Mutations in an 80-residue minibinder against a Pseudodesulfovibrio DUF3887 protein

A tryptophan, with its broad indole ring, is the most distinctive residue of the site considered here, a largely helical surface on a DUF3887 domain-containing protein from Pseudodesulfovibrio. All structures, and all gains and losses in binding, are computational estimates rather than measurements.

Target sequence: MRIRYYLATGLLVLLLASPSPSAAFEASGWKQQGPEFHAEQFFDLMVEGRVEDAFKTLMGKERTDTVIELKQELERECEKSGNPLGYEQIFKQRVGKSLIRLRYLLLFPKMPKTFDIYYYNPDGQGWNLRTFTYGRDIKSAFNQ

Starting binder sequence: MASLKEDLEALKGADPERKKRIFRILAFENAEYSEEEKRQIVEAMFEYAEDEEELAEYAAFFRGMPTVERLFAEVARELA

Co-folded model of the target and the binder:
């Protein structure tokens, strides 16, 4: 349980020396930490079986029919096949400094599900989710 | 949504990957926690980290969050 205090103190100094985001960062967190921080919260919650919470992080308060249908589909998959065993990033594409596309596999026991998630940061002040796509077919992991 | 208490209880006996996952979730939700709750999270980092590498990984998820950074220093001093 107890870790080495001297080393922990040294690690604290190192962490505090890291670049700090703006004060607004503490309110939202992920926009300064970056796209992977945000995307992986969604997948962490999915692996924990917390599908409702996962979609709150991905979409915030927005409730389109497409998002609702996807959430329900994933809830059924968790009930039928078990929670995802994990996830992995299989693709990262940058276009300039302002656009990032991340591709993840969400590893359900019988079949992966593919997510492409697009982030935009035009002024360097923080990332914003722009859109995502979802692939049910394993072939979607291999397409462009 | 799981309460902080439930998330902290999940750390008990969790493997290293699950512990990291839980702390990442807590870091994402940081703005929703009171200062006392943030202290509980920091105390859990020290309690459940098996070594300095794990402690550094957990703390890194909270980088740039001044309240947690301050509390980390306070708890570290108290344990010294």
């Amino acid at each position: 349980m107890r870790i080495r205090y001297y080393l922990a103190t040294g690690l604290l100094v190192l962490l505090l020396a890291s670049p700090s985001p703006s004060a607004a960062f503490e309110a939202s967190g992920w926009k300064q930490q970056g796209p992977e921080f945000h995307a992986e919260q969604f997948f962490d919650l999915m692996v924990e079986g917390r599908v409702e919470d996962a979609f709150k992080t991905l979409m915030g308060k927005e409730r389109t029919d497409t998002v609702i249908e996807l959430k329900q589909e994933l809830e059924r998959e968790c009930e039928k096949s078990g929670n995802p065993l994990g996830y992995e990033q299989i693709f990262k594409q940058r276009v300039g400094k302002s656009l990032i596309r991340l591709r993840y596999l969400l590893l359900f026991p019988k079949m992966p599900k593919t997510f492409d998630i697009y982030y935009y940061n035009p002024d360097g002040q923080g990332w914003n989710l722009r859109t995502f796509t979802y692939g049910r077919d394993i072939k979607s992991a291999f397409n462009q | 949504m799981a309460s902080l208490k439930e998330d902290l209880e999940a750390l008990k006996g969790a493997d290293p990957e699950r512990k990291k996952r839980i702390f990442r979730i807590l870091a994402f939700e940081n703005a929703e926690y009171s200062e006392e709750e943030k202290r509980q999270i920091v105390e859990a980092m020290f309690e459940y980290a098996e070594d300095e590498e794990e402690l550094a990984e957990y703390a890194a998820f909270f980088r740039g969050m001044p309240t947690v950074e301050r509390l980390f220093a306070e708890v570290a001093r108290e344990l010294a």

Each mutant is made from, and compared with, the best design so far, called the reference. All mutations are in the binder.

Mutant 1. Lys38→Gln with Asp51→Ser has a favorable predicted effect on binding. The starting design cannot be placed reliably on the target, whereas this mutant can. Gln38, in helix 3, makes no persistent target contact, and Ser51, in a loop, only grazes target Tyr6. Such sparse contacts do not explain the gain. Both mutations are carried forward in the new reference.

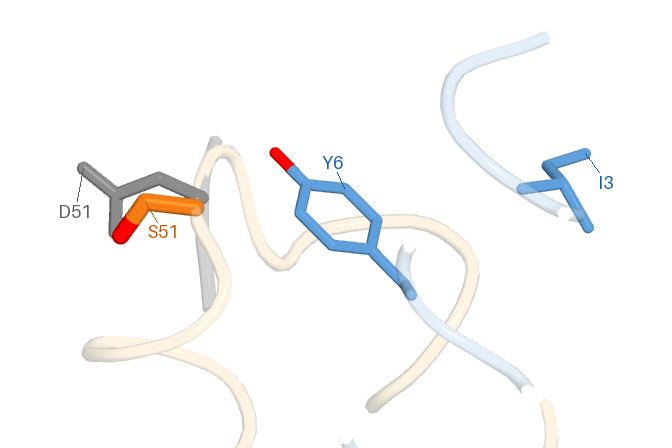
Asp51→Ser near target Ile3 and Tyr6, with the old side chain in gray, the new one in orange and target residues in blue. The close-ups each come from a single predicted structure, whose polar contacts are dashed; the description keeps to bonds found in a majority of the models.

Mutant 2. For Glu52→Arg with Phe72→Met, the predicted binding outlook is strongly negative. In the reference, Glu52 of helix 4 rests against target Tyr5, Tyr6 and Thr9 and hydrogen-bonds to the threonine, while Phe72 of helix 5 covers target Gly10, Leu11 and Leu14. The mutant has no well-defined binding mode. Arginine cannot accept hydrogen bonds as a carboxylate does, and methionine lacks a rigid, flat face, so either could be responsible. Neither is kept.

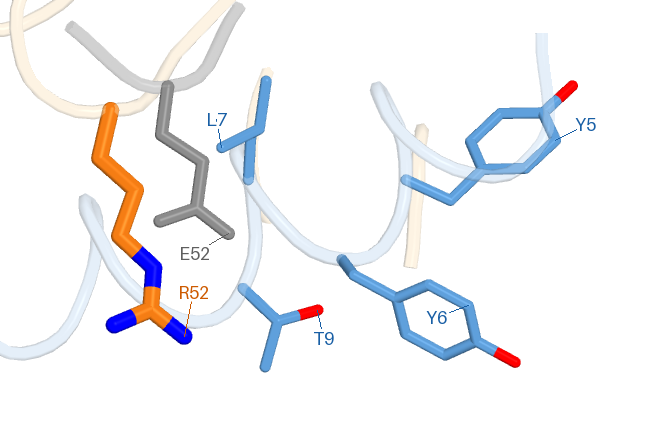
Glu52→Arg beside target Tyr5, Tyr6, Leu7 and Thr9.

Mutant 3. With Ala27→Trp and Arg63→Thr in place, binding is predicted to be far weaker than for the reference. Ala27 of helix 2 had brushed target Phe37, and loop residue Arg63 had lain against target Ala17. No dependable complex now emerges. Tryptophan may be too bulky for the space around the alanine, or threonine too short to replace the arginine. The reference stands.

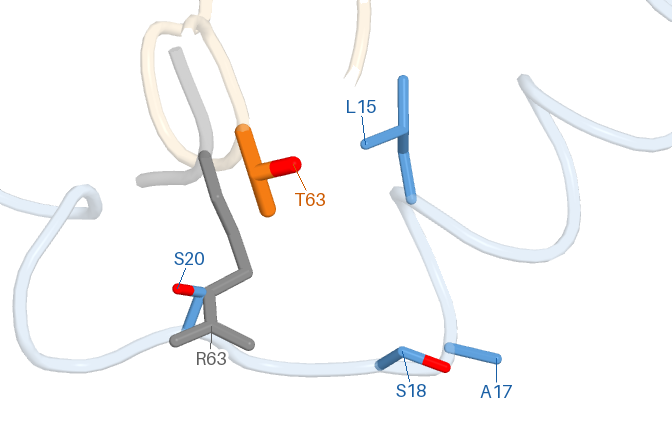
Arg63→Thr with target Leu15, Ala17, Ser18 and Ser20.

Mutant 4. Calculations indicate that Ile25→Lys with Phe72→Leu strongly disfavors complex formation. Ile25 of helix 2 sits against target Gln41, Asp44 and Leu45 in the reference, but the mutant's placement is uncertain. A charged side chain may fit poorly against that leucine, and binder Leu72 may cover target Leu11 and Leu14 less fully than a ring does. Both mutations are dropped.

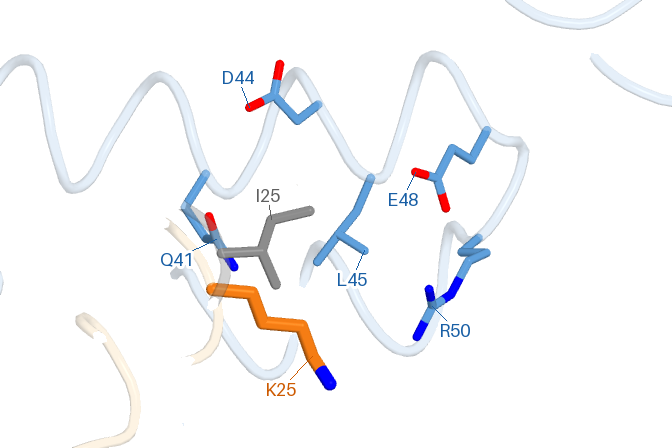
Ile25→Lys near target Gln41, Asp44 and Leu45.

Mutant 5. The mutant bearing Arg21→His, Glu50→Trp and Val75→Tyr is expected to associate much less readily than the reference. Arg21 of helix 2 had contacted target Asp44 and Val47 and formed a salt bridge with target Glu48. Loop residue Glu50 had only skimmed target Arg2 and Tyr6, and Val75 of helix 5 had no lasting contact. Histidine, shorter and mostly uncharged, probably cannot keep the salt bridge, although the two bulky additions may also interfere. The mutant finds no reliable position and is set aside.

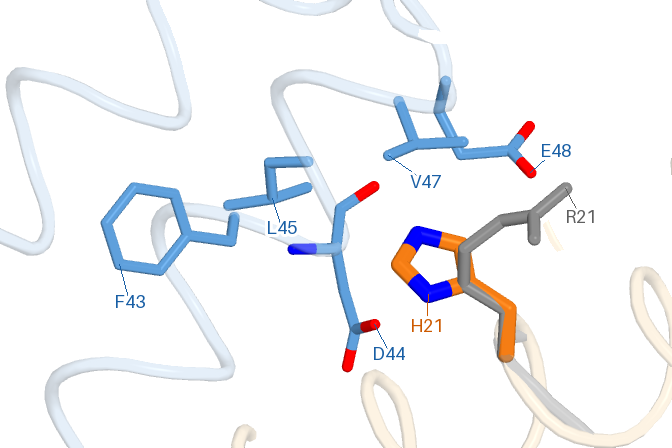
Arg21→His, superimposed on the reference complex, near target Asp44, Val47 and Glu48.

Mutant 6. For Met1→Asn, Ala31→Tyr and Gly64→Ser, the computed verdict is an impaired binder. Of the original residues, only the terminal Met1 engages the target steadily, touching its Asp53 and forming a backbone hydrogen bond with it. The mutant's contacts cannot be assigned. Added bulk at position 31 in helix 2, or lost loop flexibility at position 64, could matter as much as the methionine. None of the three is retained.

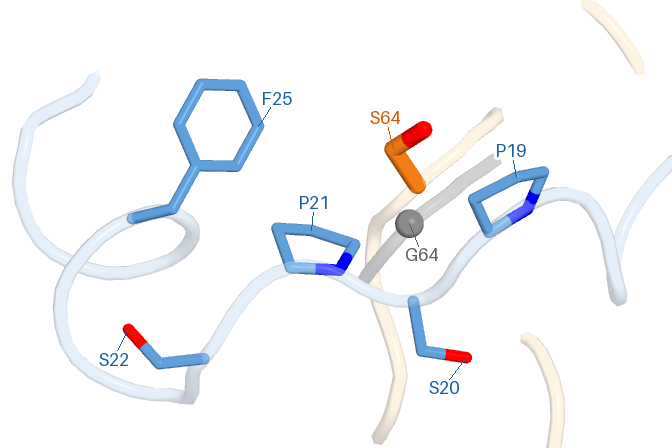
Gly64→Ser alongside target Pro19, Ser20, Pro21, Ser22 and Phe25.

Mutant 7. Arg18→Ala with Leu79→Asn has a highly unfavorable predicted effect on binding. Arg18 of helix 2 had formed a salt bridge with target Glu48, which alanine cannot do. Leu79 of helix 5 had made glancing contact with target Ile3, Arg4 and Leu7, a partly nonpolar patch that may suit asparagine less. The bound arrangement becomes uncertain, and the reference is unchanged.

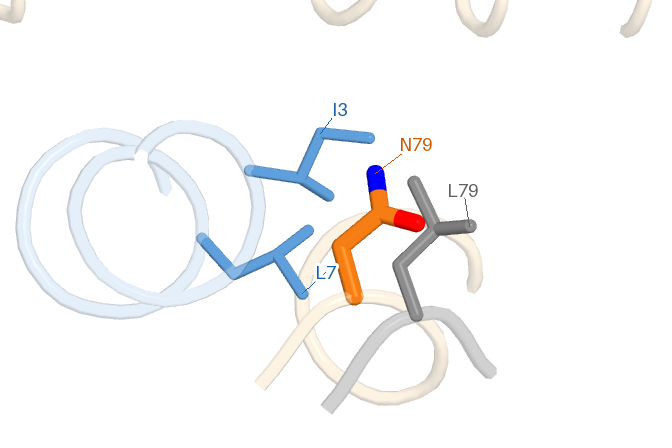
Leu79→Asn, overlaid on the reference complex, with target Ile3 and Leu7.

Mutant 8. The modelled binding outlook for Arg24→Val with Phe72→Ile is strongly negative. Valine removes the charge with which Arg24 of helix 2 pairs with target Asp44. Isoleucine keeps binder position 72 nonpolar, but its branched shape may lie less well than a ring over target Gly10 and the adjacent leucines. No clear binding mode remains, and both mutations are discarded.

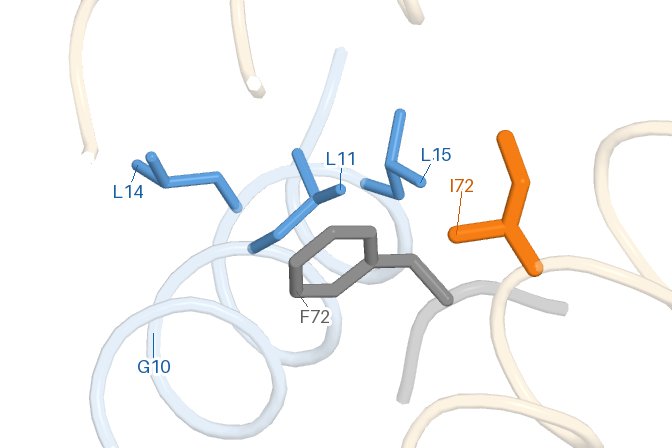
Phe72→Ile near target Gly10, Leu11, Leu14 and Leu15.

Mutant 9. With Phe28→Leu and Ala49→Ser in place, predicted binding is far weaker than for the reference. Phe28 of helix 2 had nestled among target Trp30, Phe37, His38, Gln41 and Thr57, whereas loop residue Ala49 had scarcely reached target Arg2 and Tyr6. The mutant cannot be positioned with confidence. Loss of the ring from an aromatic pocket seems the likelier cause. Neither mutation is kept.

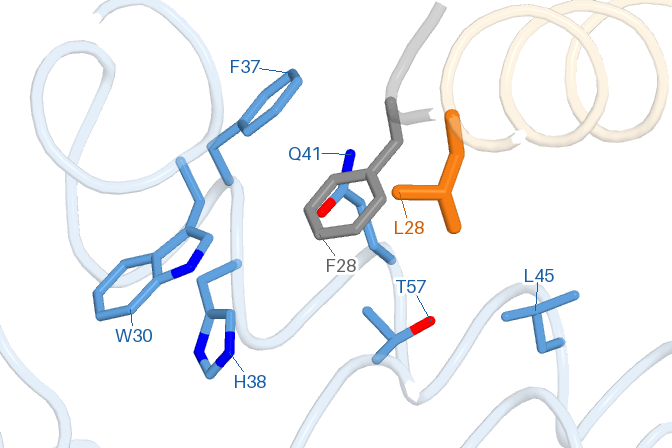
Phe28→Leu among target Trp30, Phe37, His38, Gln41 and Thr57.

Mutant 10. Calculations indicate that Lys5→Glu with Glu29→His favors complex formation. Position 5, in helix 1, has no stable target contact before or after. In helix 2, Glu29 had only brushed target Gln41, whereas His29 hydrogen-bonds to it, and the binder shifts on the target. Histidine can donate or accept a hydrogen bond, which suits an amide partner and plausibly contributes, although its effect is not isolated. This mutant becomes the reference.

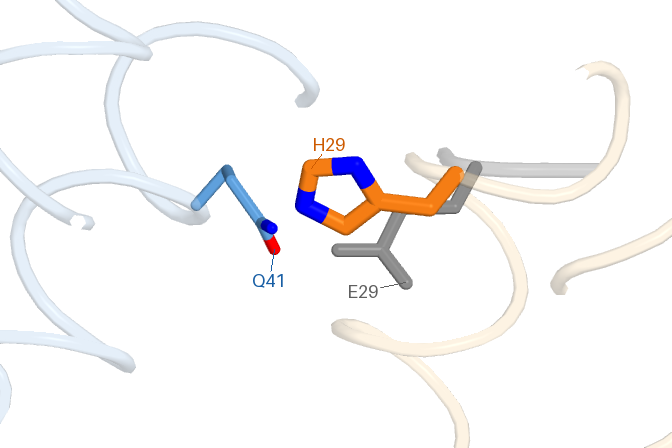
Glu29→His beside target Gln41.

Mutant 11. The mutant carrying Asp7→Tyr and Lys20→Leu is expected to associate less readily than the reference. In helix 1, the salt bridge from Asp7 to target Arg50 gives way to tyrosine packing on that arginine. Position 20, in helix 2, has no regular target partner in either form. The binder moves, so that its Ala2 touches target Arg50 and forms a backbone hydrogen bond to target Asp53, while its Glu6 takes up a salt bridge with Arg50. These mixed changes leave the decline unexplained, and the reference stands.

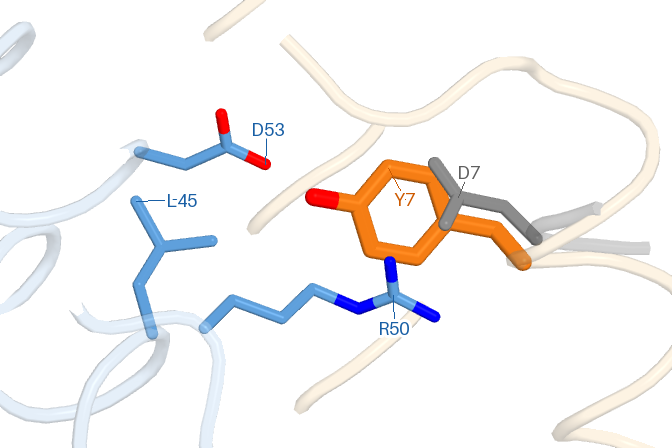
Asp7→Tyr near target Leu45, Arg50 and Asp53.

Mutant 12. For Asp7→Tyr with Glu69→Gln, the computed verdict is impaired binding. Tyr7 gives up the aspartate's salt bridge and only skims target Leu45, Arg50 and Asp53, while position 69 of helix 5 newly meets target Leu16. As the binder shifts, its Ala2 gains the backbone hydrogen bond to target Asp53 and its Glu6 the salt bridge to target Arg50. However, binder His29 loses its hydrogen bond to target Gln41, which may contribute to the decline. The mutant is not retained.

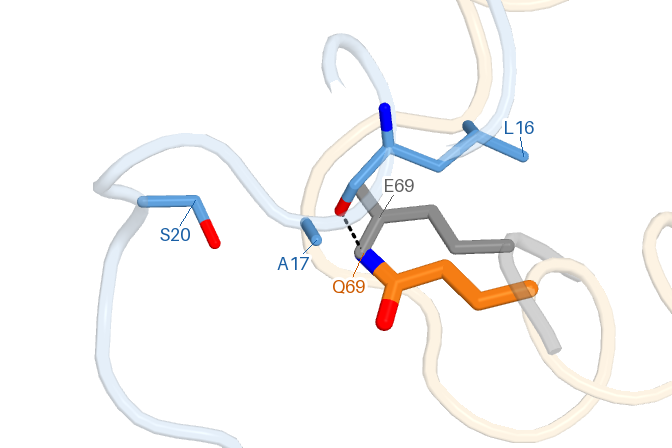
Glu69→Gln with target Leu16, Ala17 and Ser20.

Mutant 13. Arg18→Tyr with Ile25→Arg has a highly unfavorable predicted effect on binding. Tyrosine cannot reproduce the salt bridge from Arg18 to target Glu48, and arginine puts a long, charged chain where Ile25 had met target Gln41, Asp44 and Leu45. No reliable complex results. As in mutant 4, a positive charge at position 25 may be a poor substitute for nonpolar packing, despite the acidic neighbors. Both mutations are dropped.

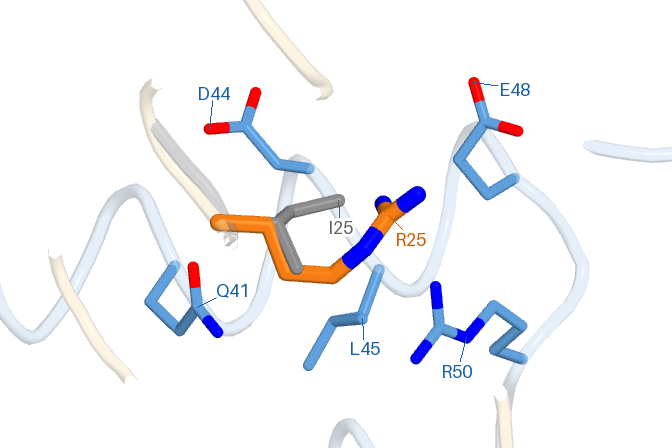
Ile25→Arg, superimposed on the reference complex, near target Gln41, Asp44, Leu45 and Glu48.

Mutant 14. For Phe28→Leu with Phe46→Tyr, the predicted binding outlook is strongly negative. Phe46 of helix 3 had no persistent target contact, while Phe28 had occupied the pocket lined by target Trp30, Phe37 and His38. The mutant's placement is unresolved, and it is set aside. Leu28 fares as poorly here as with a different partner in mutant 9, strengthening the inference that this pocket prefers a ring.

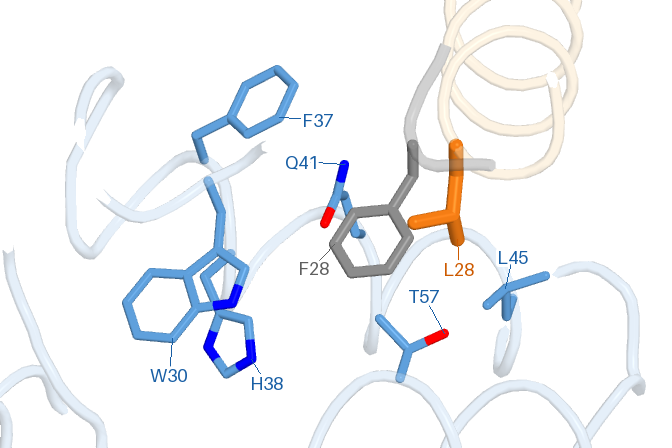
Phe28→Leu with target Trp30, Phe37, His38 and their neighbors.

Mutant 15. With Asp7→Tyr, Glu57→Gln and Tyr58→Trp in place, binding is predicted to be far stronger than for the reference. Tyr7 again trades a salt bridge for packing against target Arg50. Positions 57 and 58, in helix 4, have no stable target contact before or after. The binder resettles, bringing its Ala2 against target Arg50 and into a backbone hydrogen bond with target Asp53, and its Arg24 against target Phe37. Because Tyr7 also appears in two poorer mutants, the helix 4 mutations may help indirectly, but the contacts do not show how. All three enter the new reference.

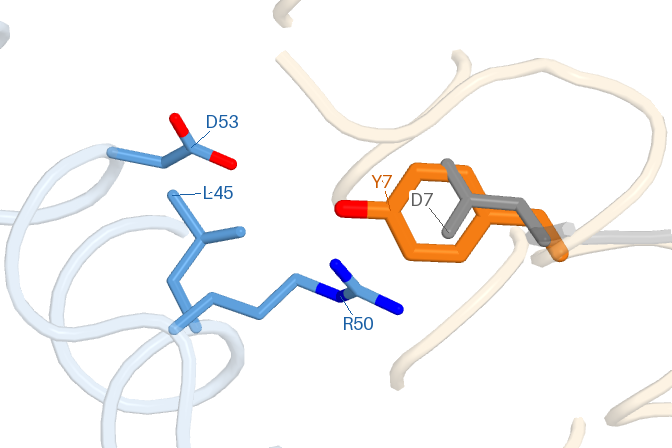
Asp7→Tyr beside target Leu45, Arg50 and Asp53.

Mutant 16. Calculations indicate that Arg24→Tyr with Ala80→Glu strongly disfavors complex formation. In the reference, Arg24 lies along target Phe37 and Glu40, forms salt bridges with target Glu40 and Asp44, and hydrogen-bonds to target Tyr87. The terminal Ala80 has no lasting contact. The mutant lacks a defined binding mode, probably because tyrosine, like valine in mutant 8, offers the acidic patch no positive charge. Neither mutation is kept.

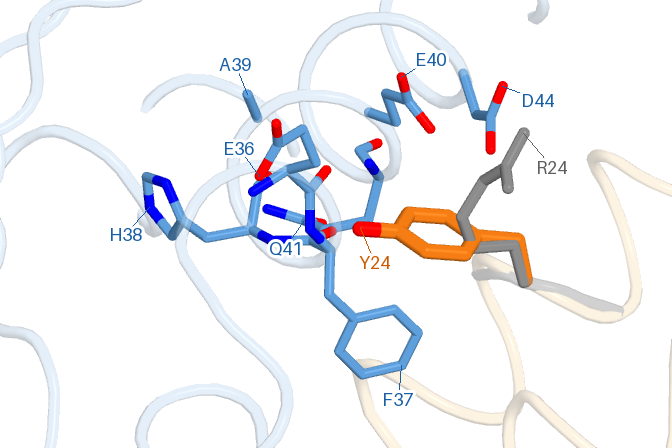
Arg24→Tyr, overlaid on the reference complex, near target Phe37, Glu40 and Asp44.

The best design overall is mutant 15, which carries Lys5→Glu, Asp7→Tyr, Glu29→His, Lys38→Gln, Asp51→Ser, Glu57→Gln and Tyr58→Trp. Its interface is modelled with confidence, and its predicted binding is far better than that of the starting design.

Final binder sequence: MASLEEYLEALKGADPERKKRIFRILAFHNAEYSEEEQRQIVEAMFEYAESEEELAQWAAFFRGMPTVERLFAEVARELA

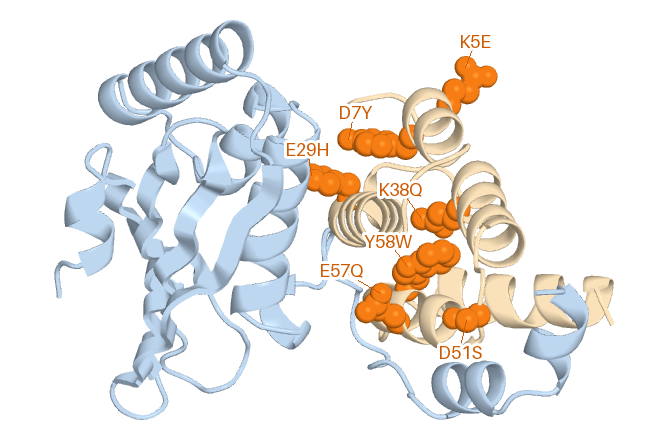
The whole final complex, with the target in pale blue, the binder in pale orange and side chains that differ from the start as orange spheres.

Against this target, the predictions favor an interface centered on binder helix 2. Arginines at 18, 21 and 24 face the acidic stripe of target Glu40, Asp44 and Glu48. A compact nonpolar residue at 25 meets target Leu45, an aromatic ring at 28 fills the pocket by target Trp30 and Phe37, and a hydrogen-bonding residue at 29 engages target Gln41. Elsewhere, the favored design sets phenylalanine at 72 against target Leu11 and Leu15, Ser51 and Glu52 beside target Tyr6, and Tyr7 against target Arg50, although that tyrosine accompanies a gain only together with Gln57 and Trp58.

The predictions argue against removing the helix 2 arginines, placing a positive charge at 25, or exchanging the rings at 28 and 72 for nonaromatic side chains. Because every mutant combines mutations, each of these preferences remains an inference.